# Editing a helical minibinder against a Cryptosporidium trafficking protein

A surface that mixes oily and polar groups poses two problems at once. A binder has to cover the hydrophobic side chains, and it has to offer new partners to any polar groups that it cuts off from water. The site considered here, on the trafficking protein particle complex subunit 2-like protein of Cryptosporidium, was of this kind. Its loops presented phenylalanine, leucine and serine beside a helix bearing tyrosine, valine, histidine and lysine.

Target sequence: MIQVVCISIVDRSNQPLFFRTLENESLDSLHFAVYSALDIIERKASGDAMEGSLDPYLGYLGPAISLSYEYEIYGFLSFSHVKIIVVLQDHPENEIELRNFFHNVYKAYVDSICNPFLLRTIETPKLIGKIDRLISSAREVNIHIDKGQS

Starting minibinder, 93 residues: GKFSKSERKELKKQIKKIRKLAKKTGNPYSDLALKLLEYVYKNDIILFEDVLVFIDKSSVLILDLIENGNDDDDIDELKDFIADFQEFIEENN

Backbone model:
Amino acid sequence: MIQVVCISIVDRSNQPLFFRTLENESLDSLHFAVYSALDIIERKASGDAMEGSLDPYLGYLGPAISLSYEYEIYGFLSFSHVKIIVVLQDHPENEIELRNFFHNVYKAYVDSICNPFLLRTIETPKLIGKIDRLISSAREVNIHIDKGQS
Amino acid sequence: GKFSKSERKELKKQIKKIRKLAKKTGNPYSDLALKLLEYVYKNDIILFEDVLVFIDKSSVLILDLIENGNDDDDIDELKDFIADFQEFIEENN
């Protein structure tokens, strides 16, 4: 099960490109979680392990503490250093599904770049719609798998 | 040439990763996309931000080829991207 609390996409300079929350959490707590994740990603990007990696998926970055919950932060770093940060309700039951979720989010972002001259355009109703669809499908797929139990 | 020293270092690393991905596909269209990236990198003919866009588009398409085993729809997307990339290069000389 992949239950997304918050998703953030930032460019290589950490300028915000996309931010969406699905919970009634404090925005300050979620922004702090994202900022903390960006610091972790920056350190990983400087390390030797990432220099040779062909895998943009970074995996688990640590917990995010809110008013009510301890959420789990996962990260993704594209080759151009676009960063995708996903705050989850709980750890994923199947990390392969989370990897596919990140890939599909990345593809939606890349598809939203309509023209290289418009690279700095970050507000697009199409991208919002695509991301919302991916989040809903990630919950639905996990629900079907769990209800198909077994 | 207008790439800064740090920009050139970063593009070199990113293109090296694309080269490794392209080799994993065994697909000639992945090789062509790579050659276009190497061409624009070597000749400084497009903006740094534009090269980053083409790197991201190439990486998504090549990763899809790896994951889906050279599916025909993925190859068609890559061909369309290559045509767009070539046209962009021609327009920017």

All structures and changes in binding described here were computed, and none was measured.

In the starting model, helix 1 of the binder lay against the target's loop residues L54 and F79. Helix 3 ran from the target's S78, F79 and S80 to the helix carrying H103, Y106, K107 and V110, while the binder's helix 4 reached target K107, P116 and F117. Each design was made from the running best, initially this starting sequence, and compared with it.

## Design 1: L63->N

The binder's L63, in helix 3, only grazed target P56 and H103. Binding after L63->N was predicted to be weaker, and the edit was dropped.

The variant could not be placed on the target with confidence, so the contacts of N63 were unknown. Asparagine is close to leucine in size but polar, which suggests that even this lightly used position benefited from a hydrophobic side chain. Asparagine is also a poorer helix former.

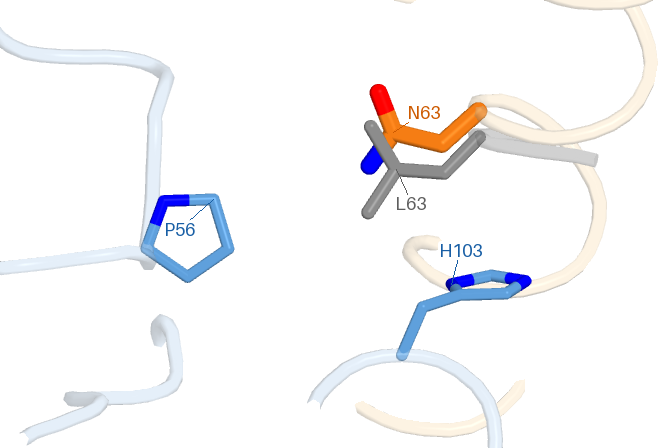
L63->N near target P56 and H103, with the old side chain in gray, the new one in orange and the target's residues in blue. Only one of the repeated predictions is pictured each time, with dashes for its possible hydrogen bonds; the description keeps to bonds found in a majority of the models.

## Design 2: F88->Y

In helix 4, the binder's F88 rested against target P116 and F117. F88->Y left it an about equally good binder in the prediction, and the running best kept its phenylalanine.

Y88 made no lasting contact with the target. Since the packing disappeared at no clear cost, it probably contributed little in the first place.

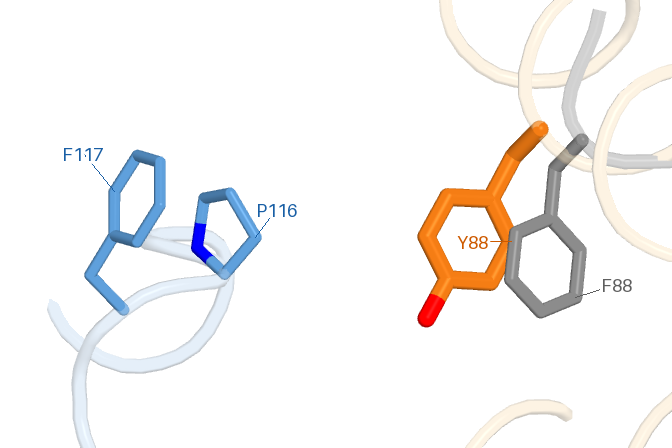
F88->Y beside target P116 and F117.

## Design 3: D64->A

The binder was altered by D64->A, replacing a helix 3 aspartate that formed a hydrogen bond with target H103 and a salt bridge with target K107. Its predicted grip on the target was thereby loosened, and D64 stayed.

A64 had no steady partner. A methyl group can neither accept a hydrogen bond nor balance the charge of a lysine, so the missing polar interactions were the likely cause.

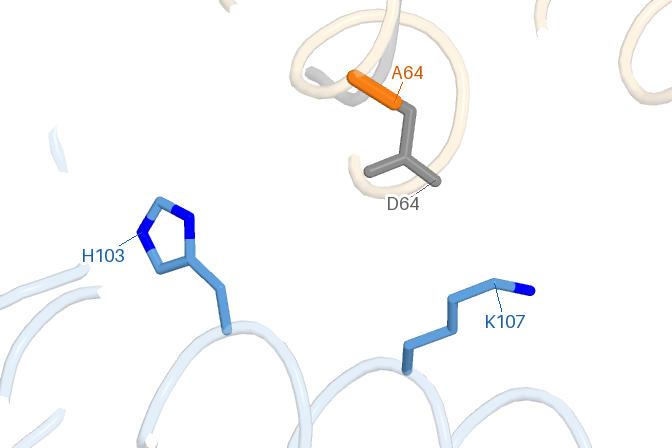
D64->A with target H103 and K107.

## Design 4: S59->W

The binder's S59, in helix 3, sat against target F79 and formed a hydrogen bond with target Y106. Computed binding after S59->W was far weaker, and the edit was discarded.

No reliable bound arrangement emerged. Although tryptophan often pairs well with aromatic residues, it needs room. It probably could not fit where a small serine had nestled beside these rings, and it also removed the hydroxyl that engaged the target's tyrosine.

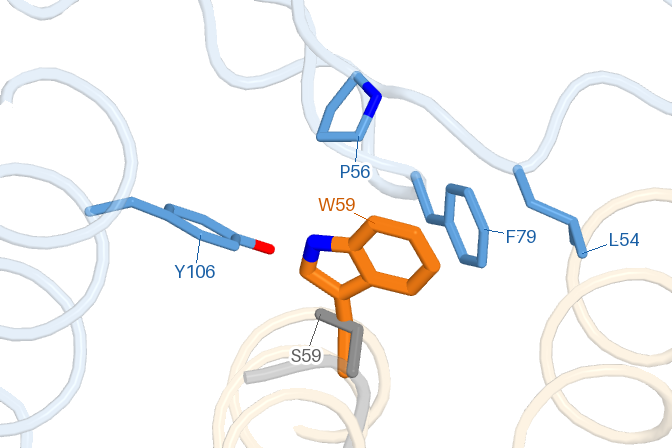
S59->W among target L54, P56, F79 and Y106.

## Design 5: E10->I + E49->D

Both binder glutamates lay at the fringe of the interface: E10 in helix 1 brushed target R12 and H81, and E49 in helix 3 just reached target R120. E10->I + E49->D left the minibinder a stronger predicted binder, and this design became the running best.

I10 packed against target R12, while D49 had no stable contact. Elsewhere, binder I55 gained packing against target F79, and binder Q14 lost its hydrogen bond to the backbone of that residue. Isoleucine may have suited the hydrocarbon stretch of the arginine side chain, but the edits were never tried separately, so neither could be given the credit.

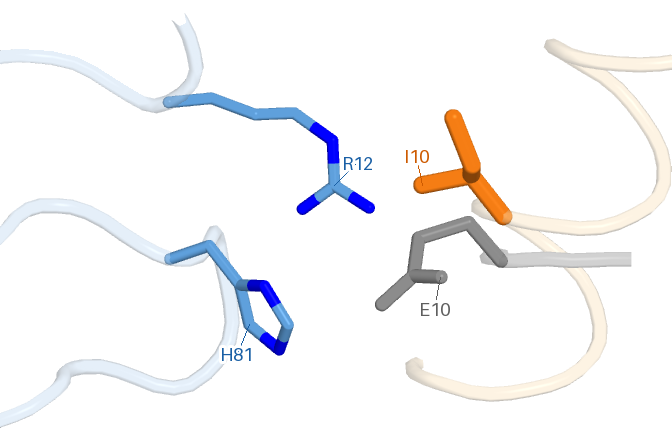
E10->I next to target R12 and H81.

## Design 6: L52->T

The binder was altered by L52->T at a helix 3 position that leaned on target S80. Its modelled grip was thereby greatly loosened, and L52 was retained.

The model of this complex was too uncertain to assign contacts. Threonine is shorter and more polar than leucine, and it branches next to the backbone, which helices tolerate less well. Either lost coverage of the target loop or a less stable helix could have been responsible.

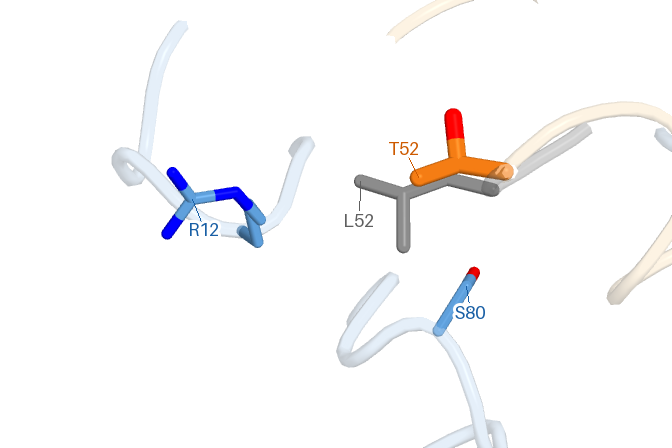
L52->T with target R12 and S80.

## Design 7: E77->G

From helix 4, the binder's E77 formed a salt bridge with target K107. Binding after E77->G was predicted to be stronger, and the edit joined E10->I + E49->D in the running best.

G77 made no steady contact with the target, and binder F54 and F88 both lost their packing against target P116. These losses did not explain the gain. One possibility is that target K107 was already well served by binder D64, and that removing the glutamate relieved repulsion between the acids or let the helices settle differently.

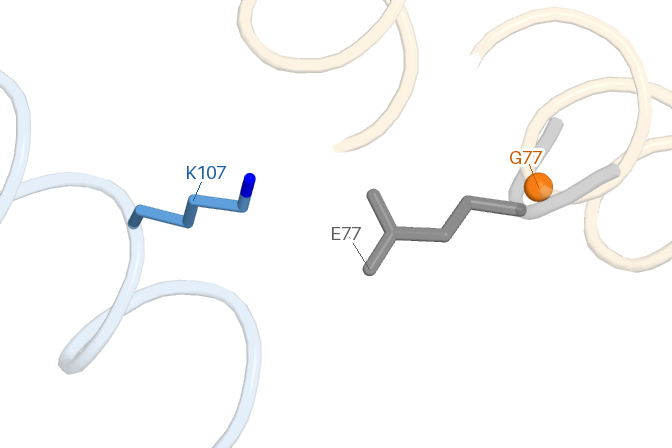
E77->G and target K107.

## Design 8: D64->I

In the new running best, D64 still engaged target H103 and K107 through its hydrogen bond and salt bridge. D64->I left the design a far weaker binder by prediction, and it was not carried forward.

The variant had no dependable position on the target. Like alanine, isoleucine lacks a carboxylate, and its added hydrophobic bulk appeared to be no substitute opposite these polar residues.

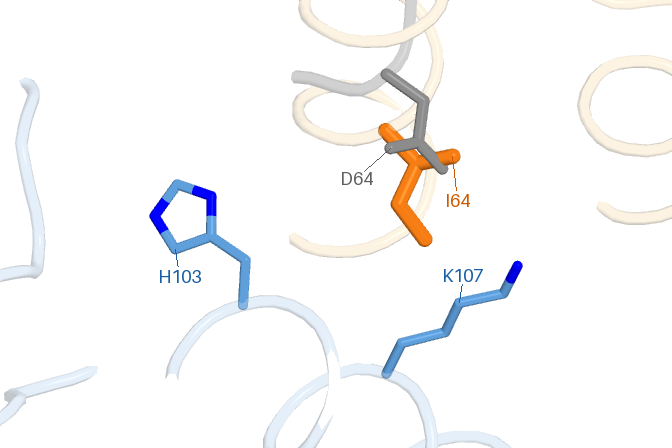
D64->I facing target H103 and K107.

## Design 9: L52->Q + I55->M

The binder was altered by L52->Q + I55->M in helix 3, where L52 had contacted target S80 and I55 had contacted target F79. Its computed grip was thereby loosened severely, and neither edit was kept.

Without a confident model of the complex, the new contacts could not be read. Glutamine, like threonine earlier, put a polar group at position 52, so the outcome was consistent with a need for leucine's hydrophobic surface. However, the flexible methionine might also have disturbed packing around target F79, and the two effects could not be separated.

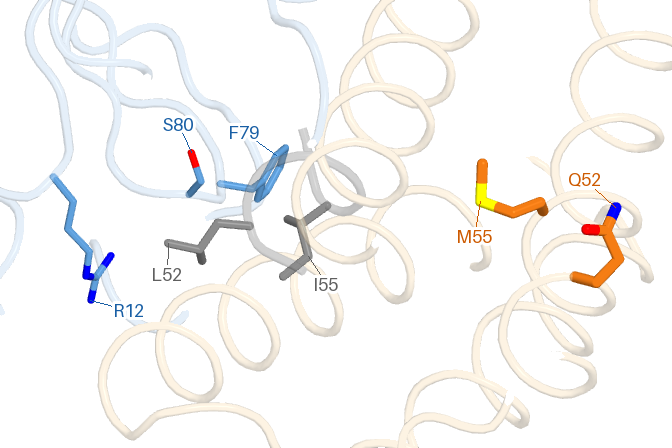
L52->Q + I55->M, laid onto the earlier design's pose, with target R12, F79 and S80.

## Design 10: K57->H

The binder's K57, in helix 3, lay against target V110. Modelled binding after K57->H was weaker, and the running best was unchanged.

H57 still packed against target V110 and added a hydrogen bond to its backbone, so the contacts alone did not account for the decline. Histidine is shorter and stiffer than lysine and mostly uncharged at neutral pH. The loss of reach or charge may have outweighed the new bond.

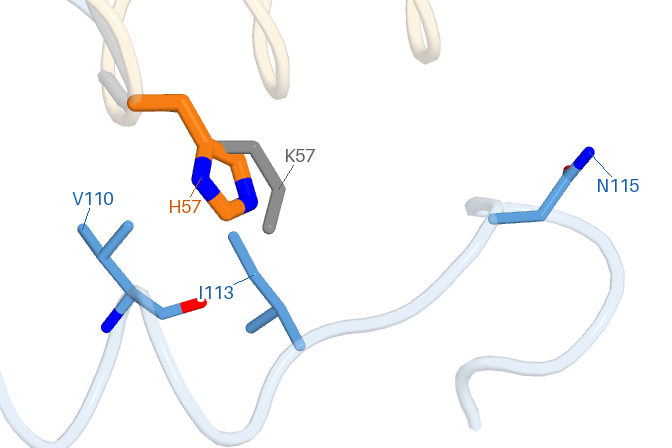
K57->H near target V110, I113 and N115.

## Design 11: D64->A

This design removed the aspartate that paired with target H103 and K107, now in a binder carrying E10->I + E49->D + E77->G. D64->A left it a much weaker predicted binder, and the aspartate was kept.

A64 again found no lasting contact, but the penalty was larger than in the starting sequence. A plausible reason is that binder E77 had then offered target K107 another acidic partner. With E77 gone, more may have depended on D64, an example of how the cost of an edit can vary with its background.

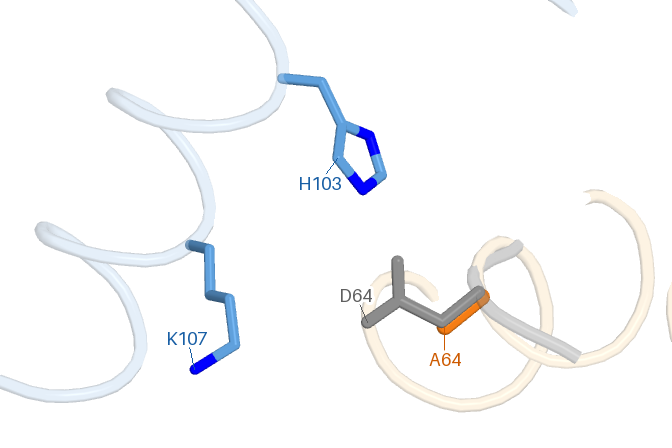
D64->A opposite target H103 and K107.

## Design 12: K57->R

The binder was altered by K57->R, replacing the helix 3 lysine that rested on target V110. Its predicted grip was thereby tightened, and this design became the running best.

R57 kept the contact with target V110 and extended to target C114. Arginine preserves the positive charge and flexible stem of lysine while ending in a broad, flat group. It probably covered more of the target helix, a reading that also fitted the poorer outcome with the shorter histidine.

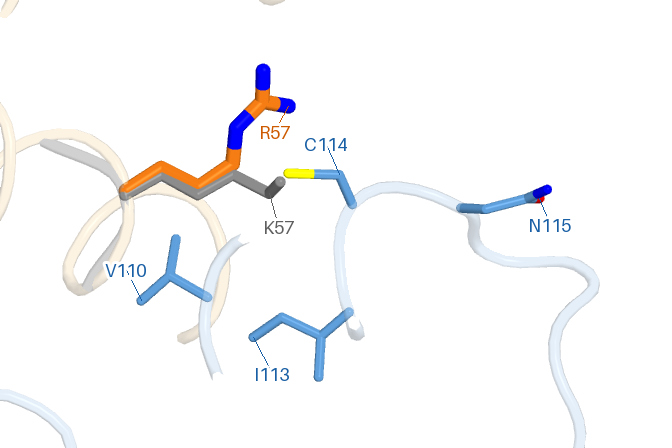
K57->R alongside target V110, I113, C114 and N115.

## Design 13: G77->E

The binder's G77 had no steady contact with the target, and G77->E returned this helix 4 position to its original residue. Binding after the edit was computed to be weaker, so glycine remained.

E77 formed its salt bridge with target K107 again. The comparison had now favored glycine in both directions, with either lysine or arginine at binder position 57. Charged groups give up some hydration when they pair, and this bridge may not have repaid that cost, although the contacts did not establish the cause.

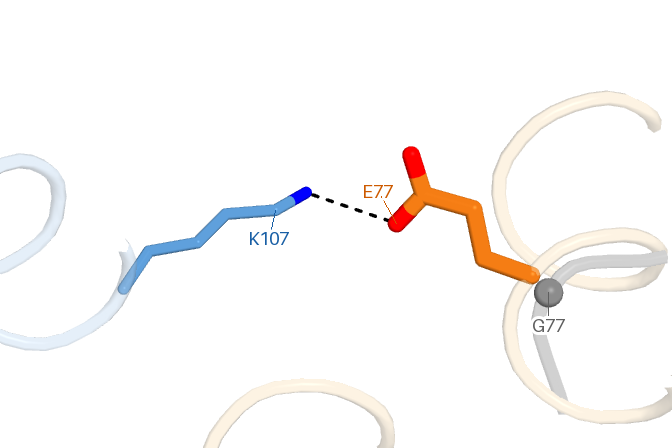
G77->E with target K107.

## Design 14: V60->M

In helix 3, the binder's V60 fitted against target Y106, K107 and V110. V60->M left the design a far weaker binder in the prediction, and it was set aside.

M60 touched the same target residues, but the salt bridge between binder D64 and target K107 was lost, while binder K13 gained a contact with target E51. The longer methionine may have crowded the target lysine away from its partner, harming a neighboring interaction while keeping its own.

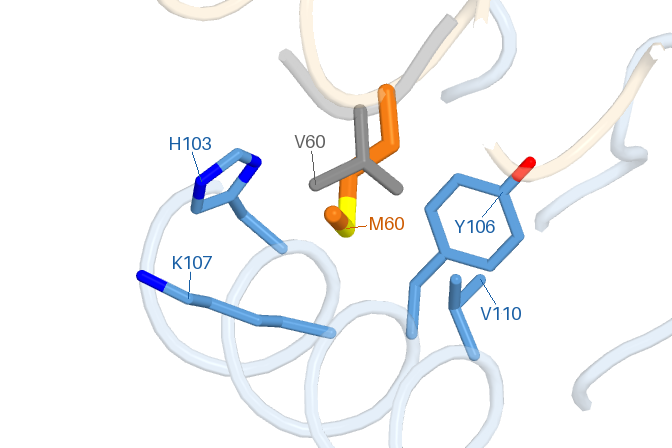
V60->M among target H103, Y106, K107 and V110.

## Design 15: L47->D

The binder was altered by L47->D at a loop position with no persistent target contact. Its expected grip was thereby loosened, and L47 was kept.

D47 did not engage the target either, yet the interface shifted. Binder L21 lost its packing against target L54, binder D56 its hydrogen bond to the backbone of target S80, and binder S59 its hydrogen bond to target Y106. Binder I55 gained contact with target S80. The effect was presumably indirect, with a charge in place of leucine changing how the loop positioned the binding helices.

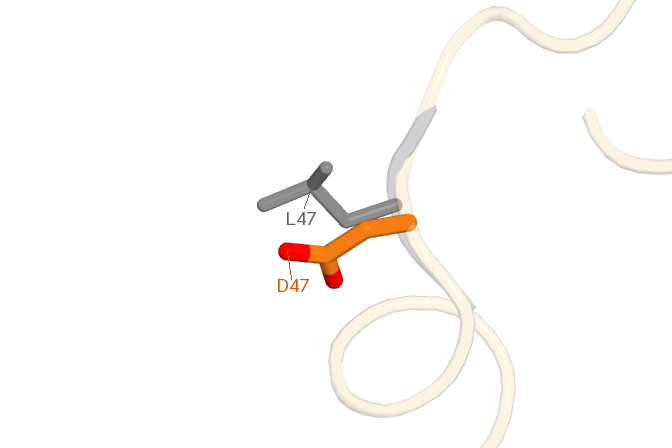
L47->D, with no target residue close enough to be drawn.

## The resulting binder: E10->I + E49->D + K57->R + E77->G

Design 12 was the best overall. It was predicted to bind far more strongly than the starting sequence, and its interface was modelled with confidence.

Final sequence: GKFSKSERKILKKQIKKIRKLAKKTGNPYSDLALKLLEYVYKNDIILFDDVLVFIDRSSVLILDLIENGNDDDDIDGLKDFIADFQEFIEENN

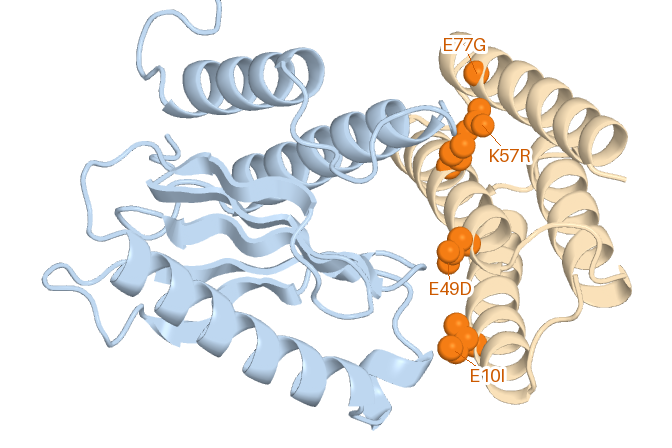
The whole final complex, with the target in pale blue, the binder in pale orange and the side chains that differ from the start as orange spheres.

## What this target wants from a binder

The predictions favored an interface carried by helix 3. Its polar positions were D64, an acid facing target H103 and K107, and S59, a small hydroxyl-bearing residue beside target Y106. Binder D56 formed hydrogen bonds with target S78, S80 and Y106, though no edit tested it. Around these, the preferred binder residues were leucines at 52 and 63, a compact valine at 60, and a long arginine at 57 reaching target V110 and C114.

In the final model, binder Q14, K17, I18, K20, L21 and I55 together covered target L54 and F79, and binder K13 paired with target E51. The binder's I10, against target R12, was favored in combination with D49. Helix 4 contacts seemed dispensable, and glycine was preferred to glutamate at binder position 77.

On the binder, the predictions argued against extra bulk at 59 or 60, polar replacements at 52 or 63, histidine at 57, aspartate in the loop at 47, and removal of the acid at 64.